The target is UPF0145 protein MAB_3451c from Mycobacteroides abscessus.

Target sequence: MIIVTSNDIPGYKIAAVFGEVFGLTVRSRHIGSNLAASFKSIAGGELKGITQLLHESRREALARLAAEAEARGANAVVAFRFETTEYANTGVEVCAYGTAVGIQPIQ

Starting antibody Fv, numbered sequentially along each chain: VH: QITLKESGPTLVKPTQTLTLTCSFSGFSLATSPARVGWIRQPPGKALEWLALISRYDNKMHTTSLKTRLTISKDTSKNQVVLTMTNMDPVDTATYYCARSRFIGSSIYPVADIWGQGTTVTVSS VL: ELVLTQPPSVSAAPGQKVTISCSGSSSNTGKSPVSWYQQLPGTAPKLLIYDNNKRPSGIPDRFSGSKSGTSATLGITGLQTGDEADYYCGTYDFSTLLNVFGGGTELTVL

All structures and binding effects here are computed, and only experiments could confirm them.

## Heavy-chain P33M

Q: Is the P33M variant going to bind the target worse than the starting design?

A: Yes, it is predicted to bind worse. In CDR-H1, P33 rests against target A67. Methionine cannot be placed reliably, so contacts do not explain the loss. The starting design remains the template, the best design so far.

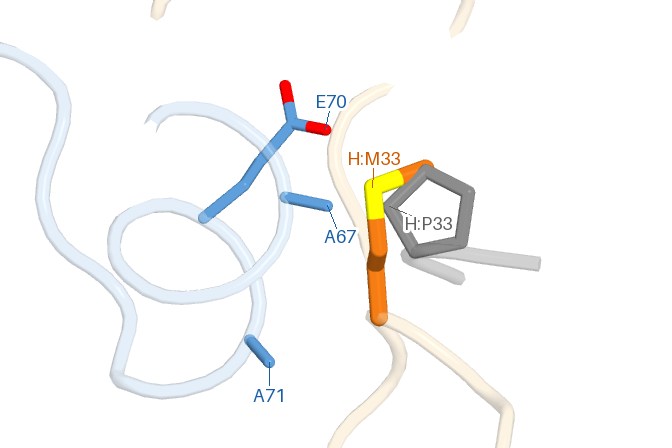
Heavy-chain P33M near target A67, E70 and A71, with the old side chain gray, the new one orange and target residues blue. Only one of the repeated predictions is pictured each time, with dashes for its possible hydrogen bonds; some don't hold up in repeat predictions, and the text doesn't count them.

## Heavy-chain N58D

Q: Is N58D a help, a hindrance or neither for binding?

A: A help, by prediction. N58 in CDR-H2 lies against target R72. Aspartate keeps that contact and adds a salt bridge, so the gain probably comes from complementary charge in a similar shape. This variant becomes the template.

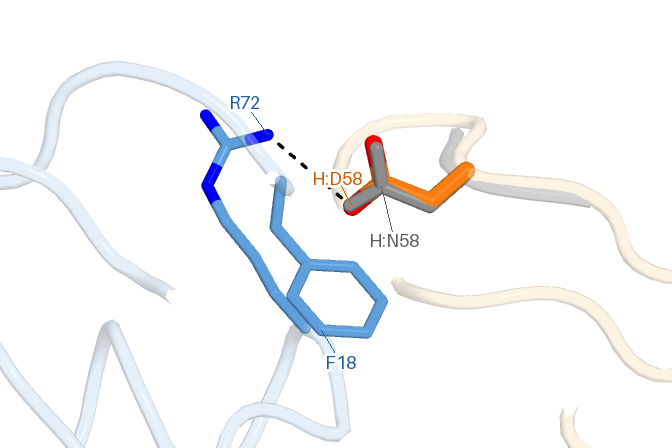
Heavy-chain N58D near target F18 and R72, with the old binder superimposed on the new pose.

## Heavy-chain P33F

Q: Should P33F go into an affinity-maturation round?

A: No, it is expected to undermine binding. Proline only grazes target A67, E70 and A71 in this template, whereas phenylalanine presses against A67 and E70. More contact is not enough. Since methionine also loses, proline's rigid ring may help shape the loop.

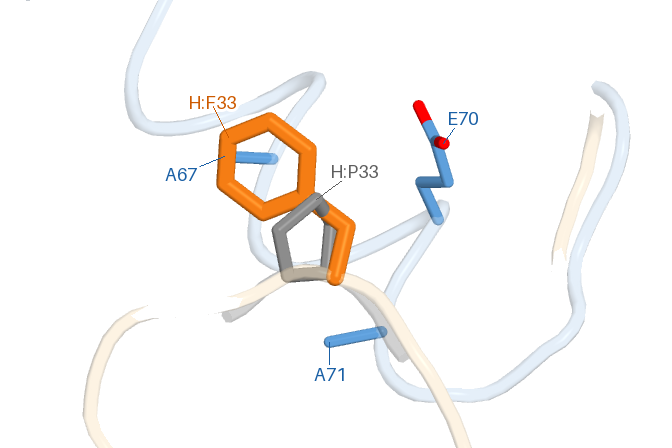
Heavy-chain P33F beside target A67, E70 and A71.

## Heavy-chain R35I

Q: Does the R35I variant bind more tightly than the template?

A: No, far less tightly in the model. R35 in CDR-H1 reaches target G73, just past a helix. A short, branched isoleucine may lack that reach, but its placement is too uncertain to tell.

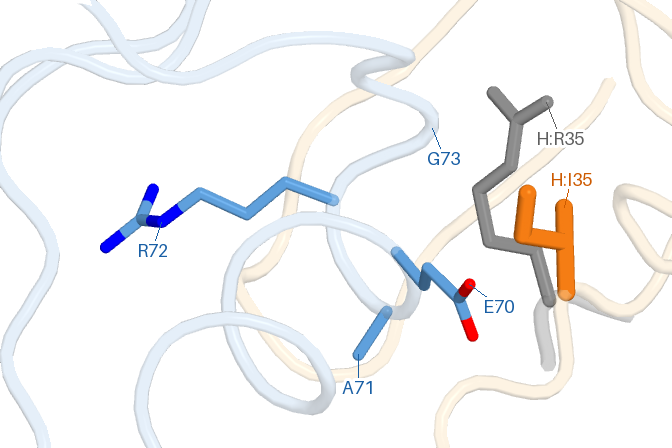
Heavy-chain R35I near target E70 through G73, with the variant superimposed on the earlier pose.

## Heavy-chain F102L

Q: Can the F102L variant out-bind the template?

A: Yes, the prediction says it can. F102 in CDR-H3 spreads across target E70, G73, A74 and N75. Leucine concentrates on E70, to which its backbone forms a hydrogen bond, and heavy-chain P33 gains a backbone hydrogen bond with target A71. The smaller hydrophobic side chain may let both loops settle against the helix. The template takes on F102L.

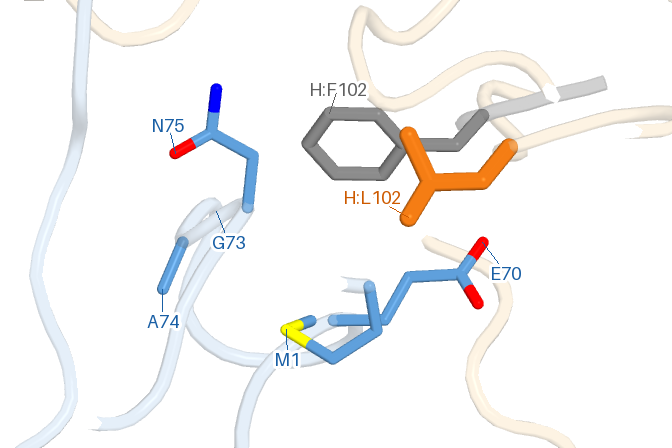
Heavy-chain F102L among target M1, E70, G73, A74 and N75.

## Light-chain S32Q

Q: Is the S32Q variant going to bind the target worse?

A: No, it is predicted to bind better. S32 in CDR-L1 hydrogen-bonds to target Q104, and the longer glutamine both bonds to it and lies against it. Light-chain T29 also gains a hydrogen bond to Q104, while light-chain K31 no longer sits near the like-charged target K13. Any of these changes could contribute. S32Q joins the template.

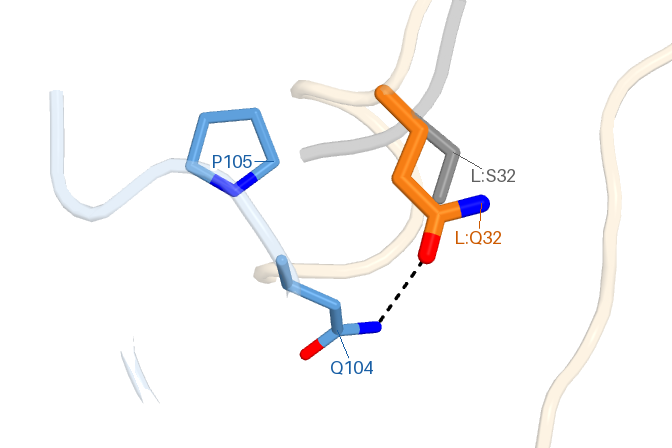
Light-chain S32Q beside target Q104 and P105.

## Heavy-chain R35K

Q: What is the verdict on R35K: help, hindrance or neither?

A: A predicted hindrance. Arginine now sits against target A71, while lysine only brushes target E70 and G73. Heavy-chain R55 gains a salt bridge to target E68, but heavy-chain D58 loses its own. Positive charge alone seems insufficient, and arginine's length and broad tip may matter.

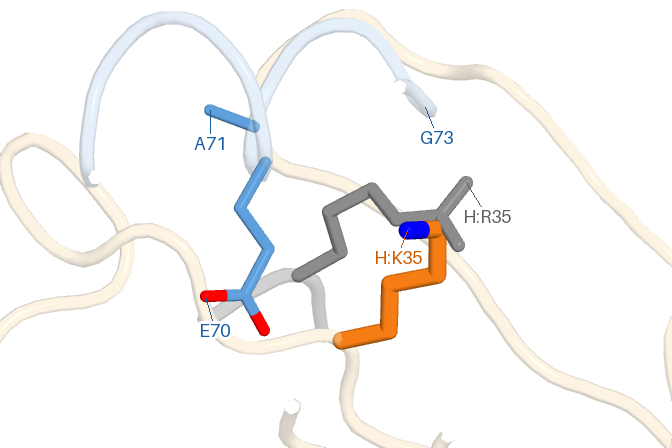
Heavy-chain R35K near target E70, A71 and G73.

## Heavy-chain D58Q

Q: Does D58Q belong in an affinity-maturation round?

A: No, it weakens modelled binding. Glutamine still touches target R72 but cannot form the salt bridge. Both neutral amides, asparagine and glutamine, trail aspartate, which suggests that the negative charge matters.

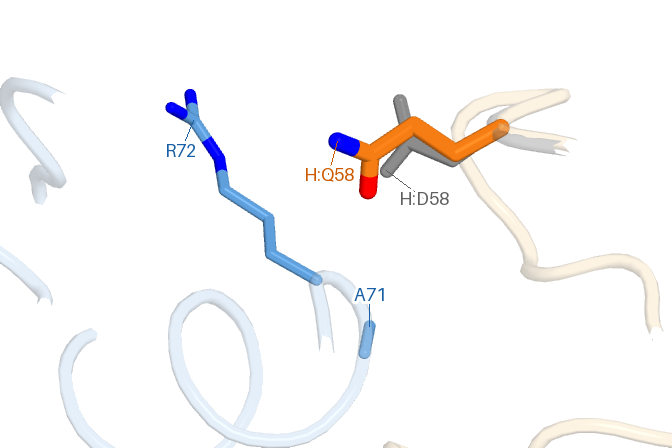
Heavy-chain D58Q beside target A71 and R72.

## Heavy-chain Y108F

Q: Does the Y108F variant hold the target more tightly than the template does?

A: No, about as tightly, by prediction. Y108 in CDR-H3 hydrogen-bonds to the backbone of target I103. Phenylalanine lacks the hydroxyl and only skims that region, so the bond appears to add little. The template keeps tyrosine.

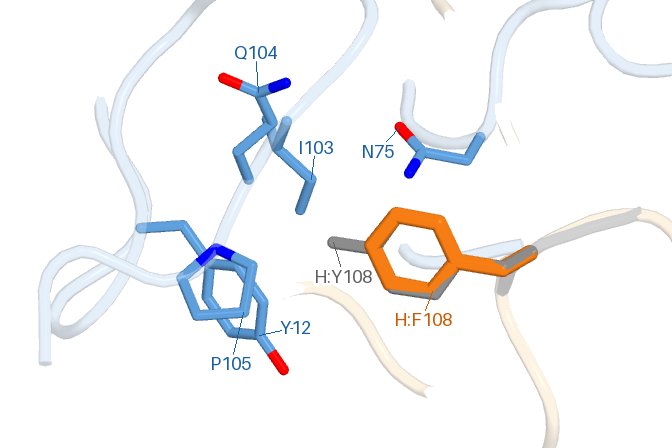
Heavy-chain Y108F near target Y12, N75, I103, Q104 and P105.

## Heavy-chain L102Y

Q: Can the L102Y variant out-bind the template?

A: No, its predicted binding falls far short. Leucine here contacts target M1 and E70. Tyrosine gains a hydrogen bond to the backbone of target A74 but gives up the M1 contact and the bond to E70. The salt bridges from heavy-chain D58 and R101 to target R72 and E70 also vanish, perhaps because the ring displaces its neighbours.

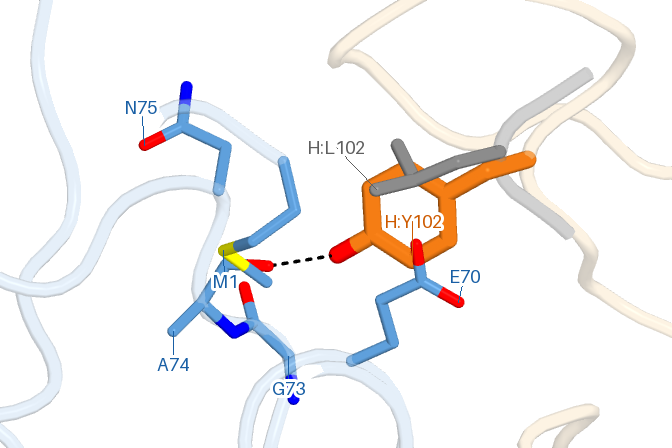
Heavy-chain L102Y among target M1, E70, G73, A74 and N75.

## Heavy-chain L102D

Q: Will the L102D variant bind the target worse?

A: Yes, far worse in the model. Aspartate has no dependable placement to compare with leucine's. Plausibly, it sacrifices hydrophobic contact with target M1 and is repelled by target E70.

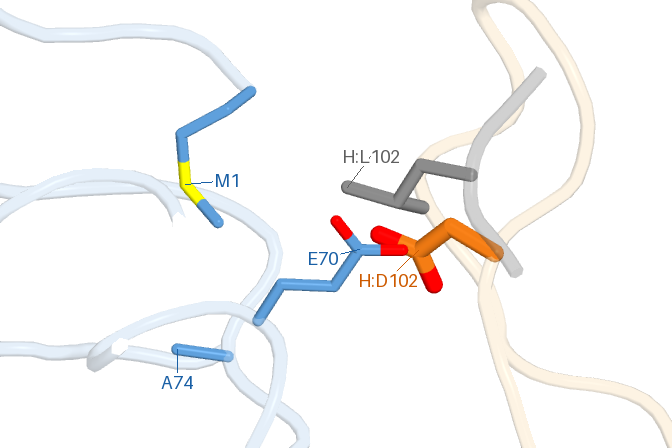
Heavy-chain L102D near target M1, E70 and A74.

## Light-chain Y92Q

Q: Does Y92Q help binding, hinder it or do neither?

A: It is predicted to hinder. Y92 in CDR-L3 hydrogen-bonds to the backbone of target G73, which glutamine hardly reaches. Light-chain F94 also loses contact with target A16. The rigid ring probably holds a donor where a flexible amide does not.

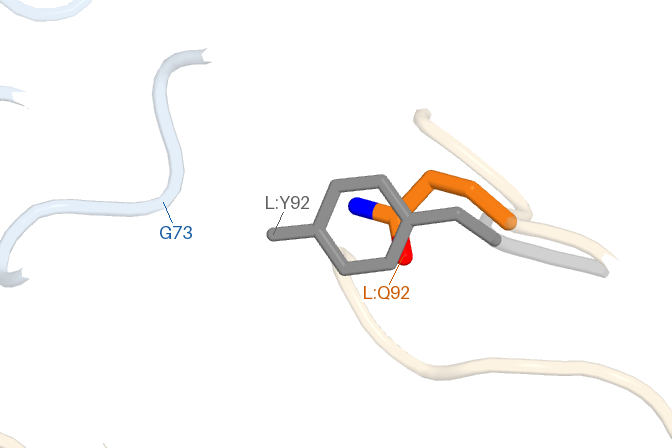
Light-chain Y92Q beside target G73.

## Heavy-chain L102K

Q: Should L102K go forward to affinity maturation?

A: No, it is expected to undermine binding badly. Lysine keeps the backbone hydrogen bond to target E70 and adds contacts with target A74 and N75, but loses target M1. No salt bridge to E70 appears, so burying the charge may cost more than these contacts return.

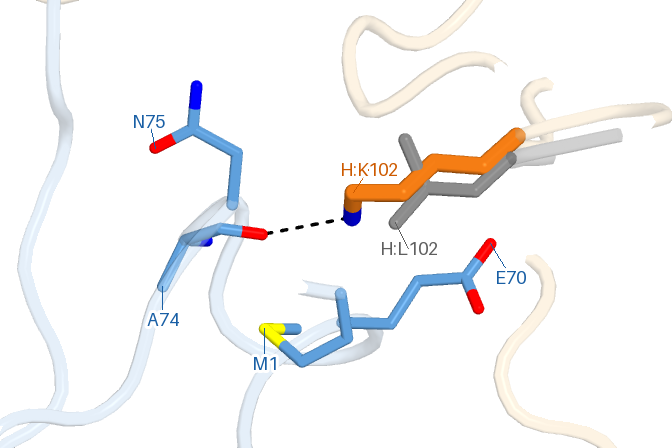
Heavy-chain L102K among target M1, E70, A74 and N75.

## Heavy-chain Y56H

Q: Does the Y56H variant bind more tightly than the template?

A: No, computed binding is about equal. Y56 in CDR-H2 lies along target E68, A71 and R72. Histidine contacts only E68 but hydrogen-bonds to it, which may offset the smaller footprint and the loss of the heavy-chain D58 salt bridge. Tyrosine stays in the template.

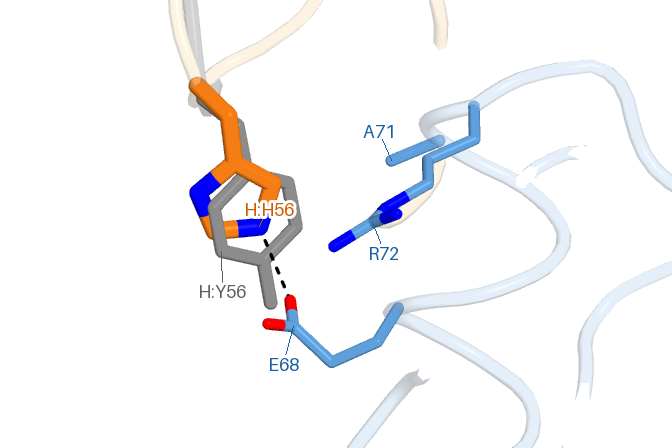
Heavy-chain Y56H beside target E68, A71 and R72.

## Light-chain F94Q

Q: Can the F94Q variant bind better than the template?

A: No, it is predicted to fall far short. F94 in CDR-L3 covers A16, N75, G102 and Q104 on the target's strands. Glutamine touches only target A15 and Q104, and the hydrogen bonds from heavy-chain Y108 and light-chain T29 disappear. The broad nonpolar ring probably anchors this side of the interface.

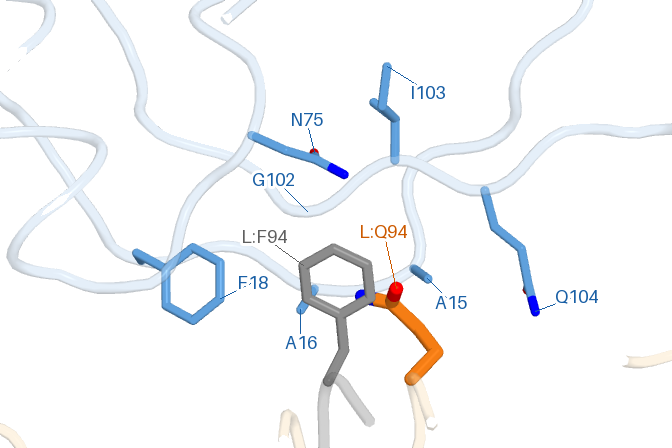
Light-chain F94Q near target A15, A16, N75, G102 and Q104.

## Heavy-chain L102F

Q: Is the L102F variant going to bind the target worse?

A: Yes, far worse, by prediction. The restored phenylalanine lies on target E70, G73 and A74, without leucine's contact with target M1 or its backbone bond to E70. As with tyrosine, the heavy-chain R101 salt bridge is lost, suggesting that a ring is too bulky here. The template keeps leucine.

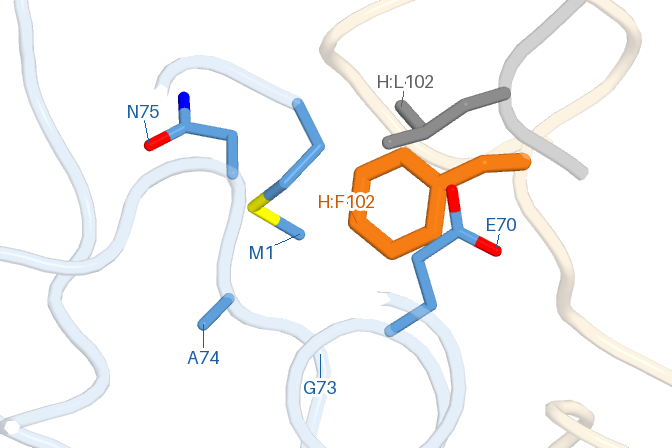
Heavy-chain L102F among target M1, E70, G73, A74 and N75.

## What the predictions favor

The best design carries heavy-chain N58D/F102L and light-chain S32Q. It is predicted to bind far better than the start, with a confidently modelled interface.

Final sequence: VH: QITLKESGPTLVKPTQTLTLTCSFSGFSLATSPARVGWIRQPPGKALEWLALISRYDDKMHTTSLKTRLTISKDTSKNQVVLTMTNMDPVDTATYYCARSRLIGSSIYPVADIWGQGTTVTVSS VL: ELVLTQPPSVSAAPGQKVTISCSGSSSNTGKQPVSWYQQLPGTAPKLLIYDNNKRPSGIPDRFSGSKSGTSATLGITGLQTGDEADYYCGTYDFSTLLNVFGGGTELTVL

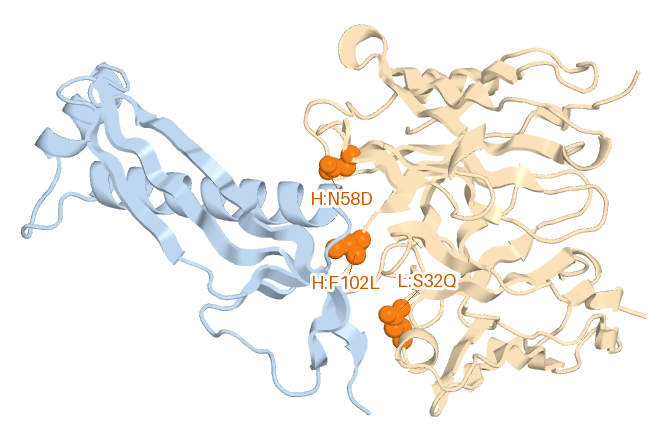
The final complex, with the target pale blue, the binder pale orange and the substituted side chains as orange spheres.

Along the target's helix, the predictions favor aspartate at heavy-chain 58, facing target R72, and a medium-sized hydrophobic leucine at heavy-chain 102, against target M1 and E70. Heavy-chain P33 and R35 do better than the replacements tried.

On the target's strands, they favor phenylalanine at light-chain 94 and a hydrogen-bonding glutamine at light-chain 32, beside target Q104. Light-chain Y92 supplies a donor for the target's loop at G73. Heavy-chain I107 makes broad contact but is never varied, while heavy-chain 56 tolerates histidine and 108 tolerates phenylalanine.

The substitutions to avoid most are those with the largest predicted losses: aromatic or charged residues at heavy-chain 102, isoleucine at heavy-chain 35, and glutamine in place of the ring at light-chain 94.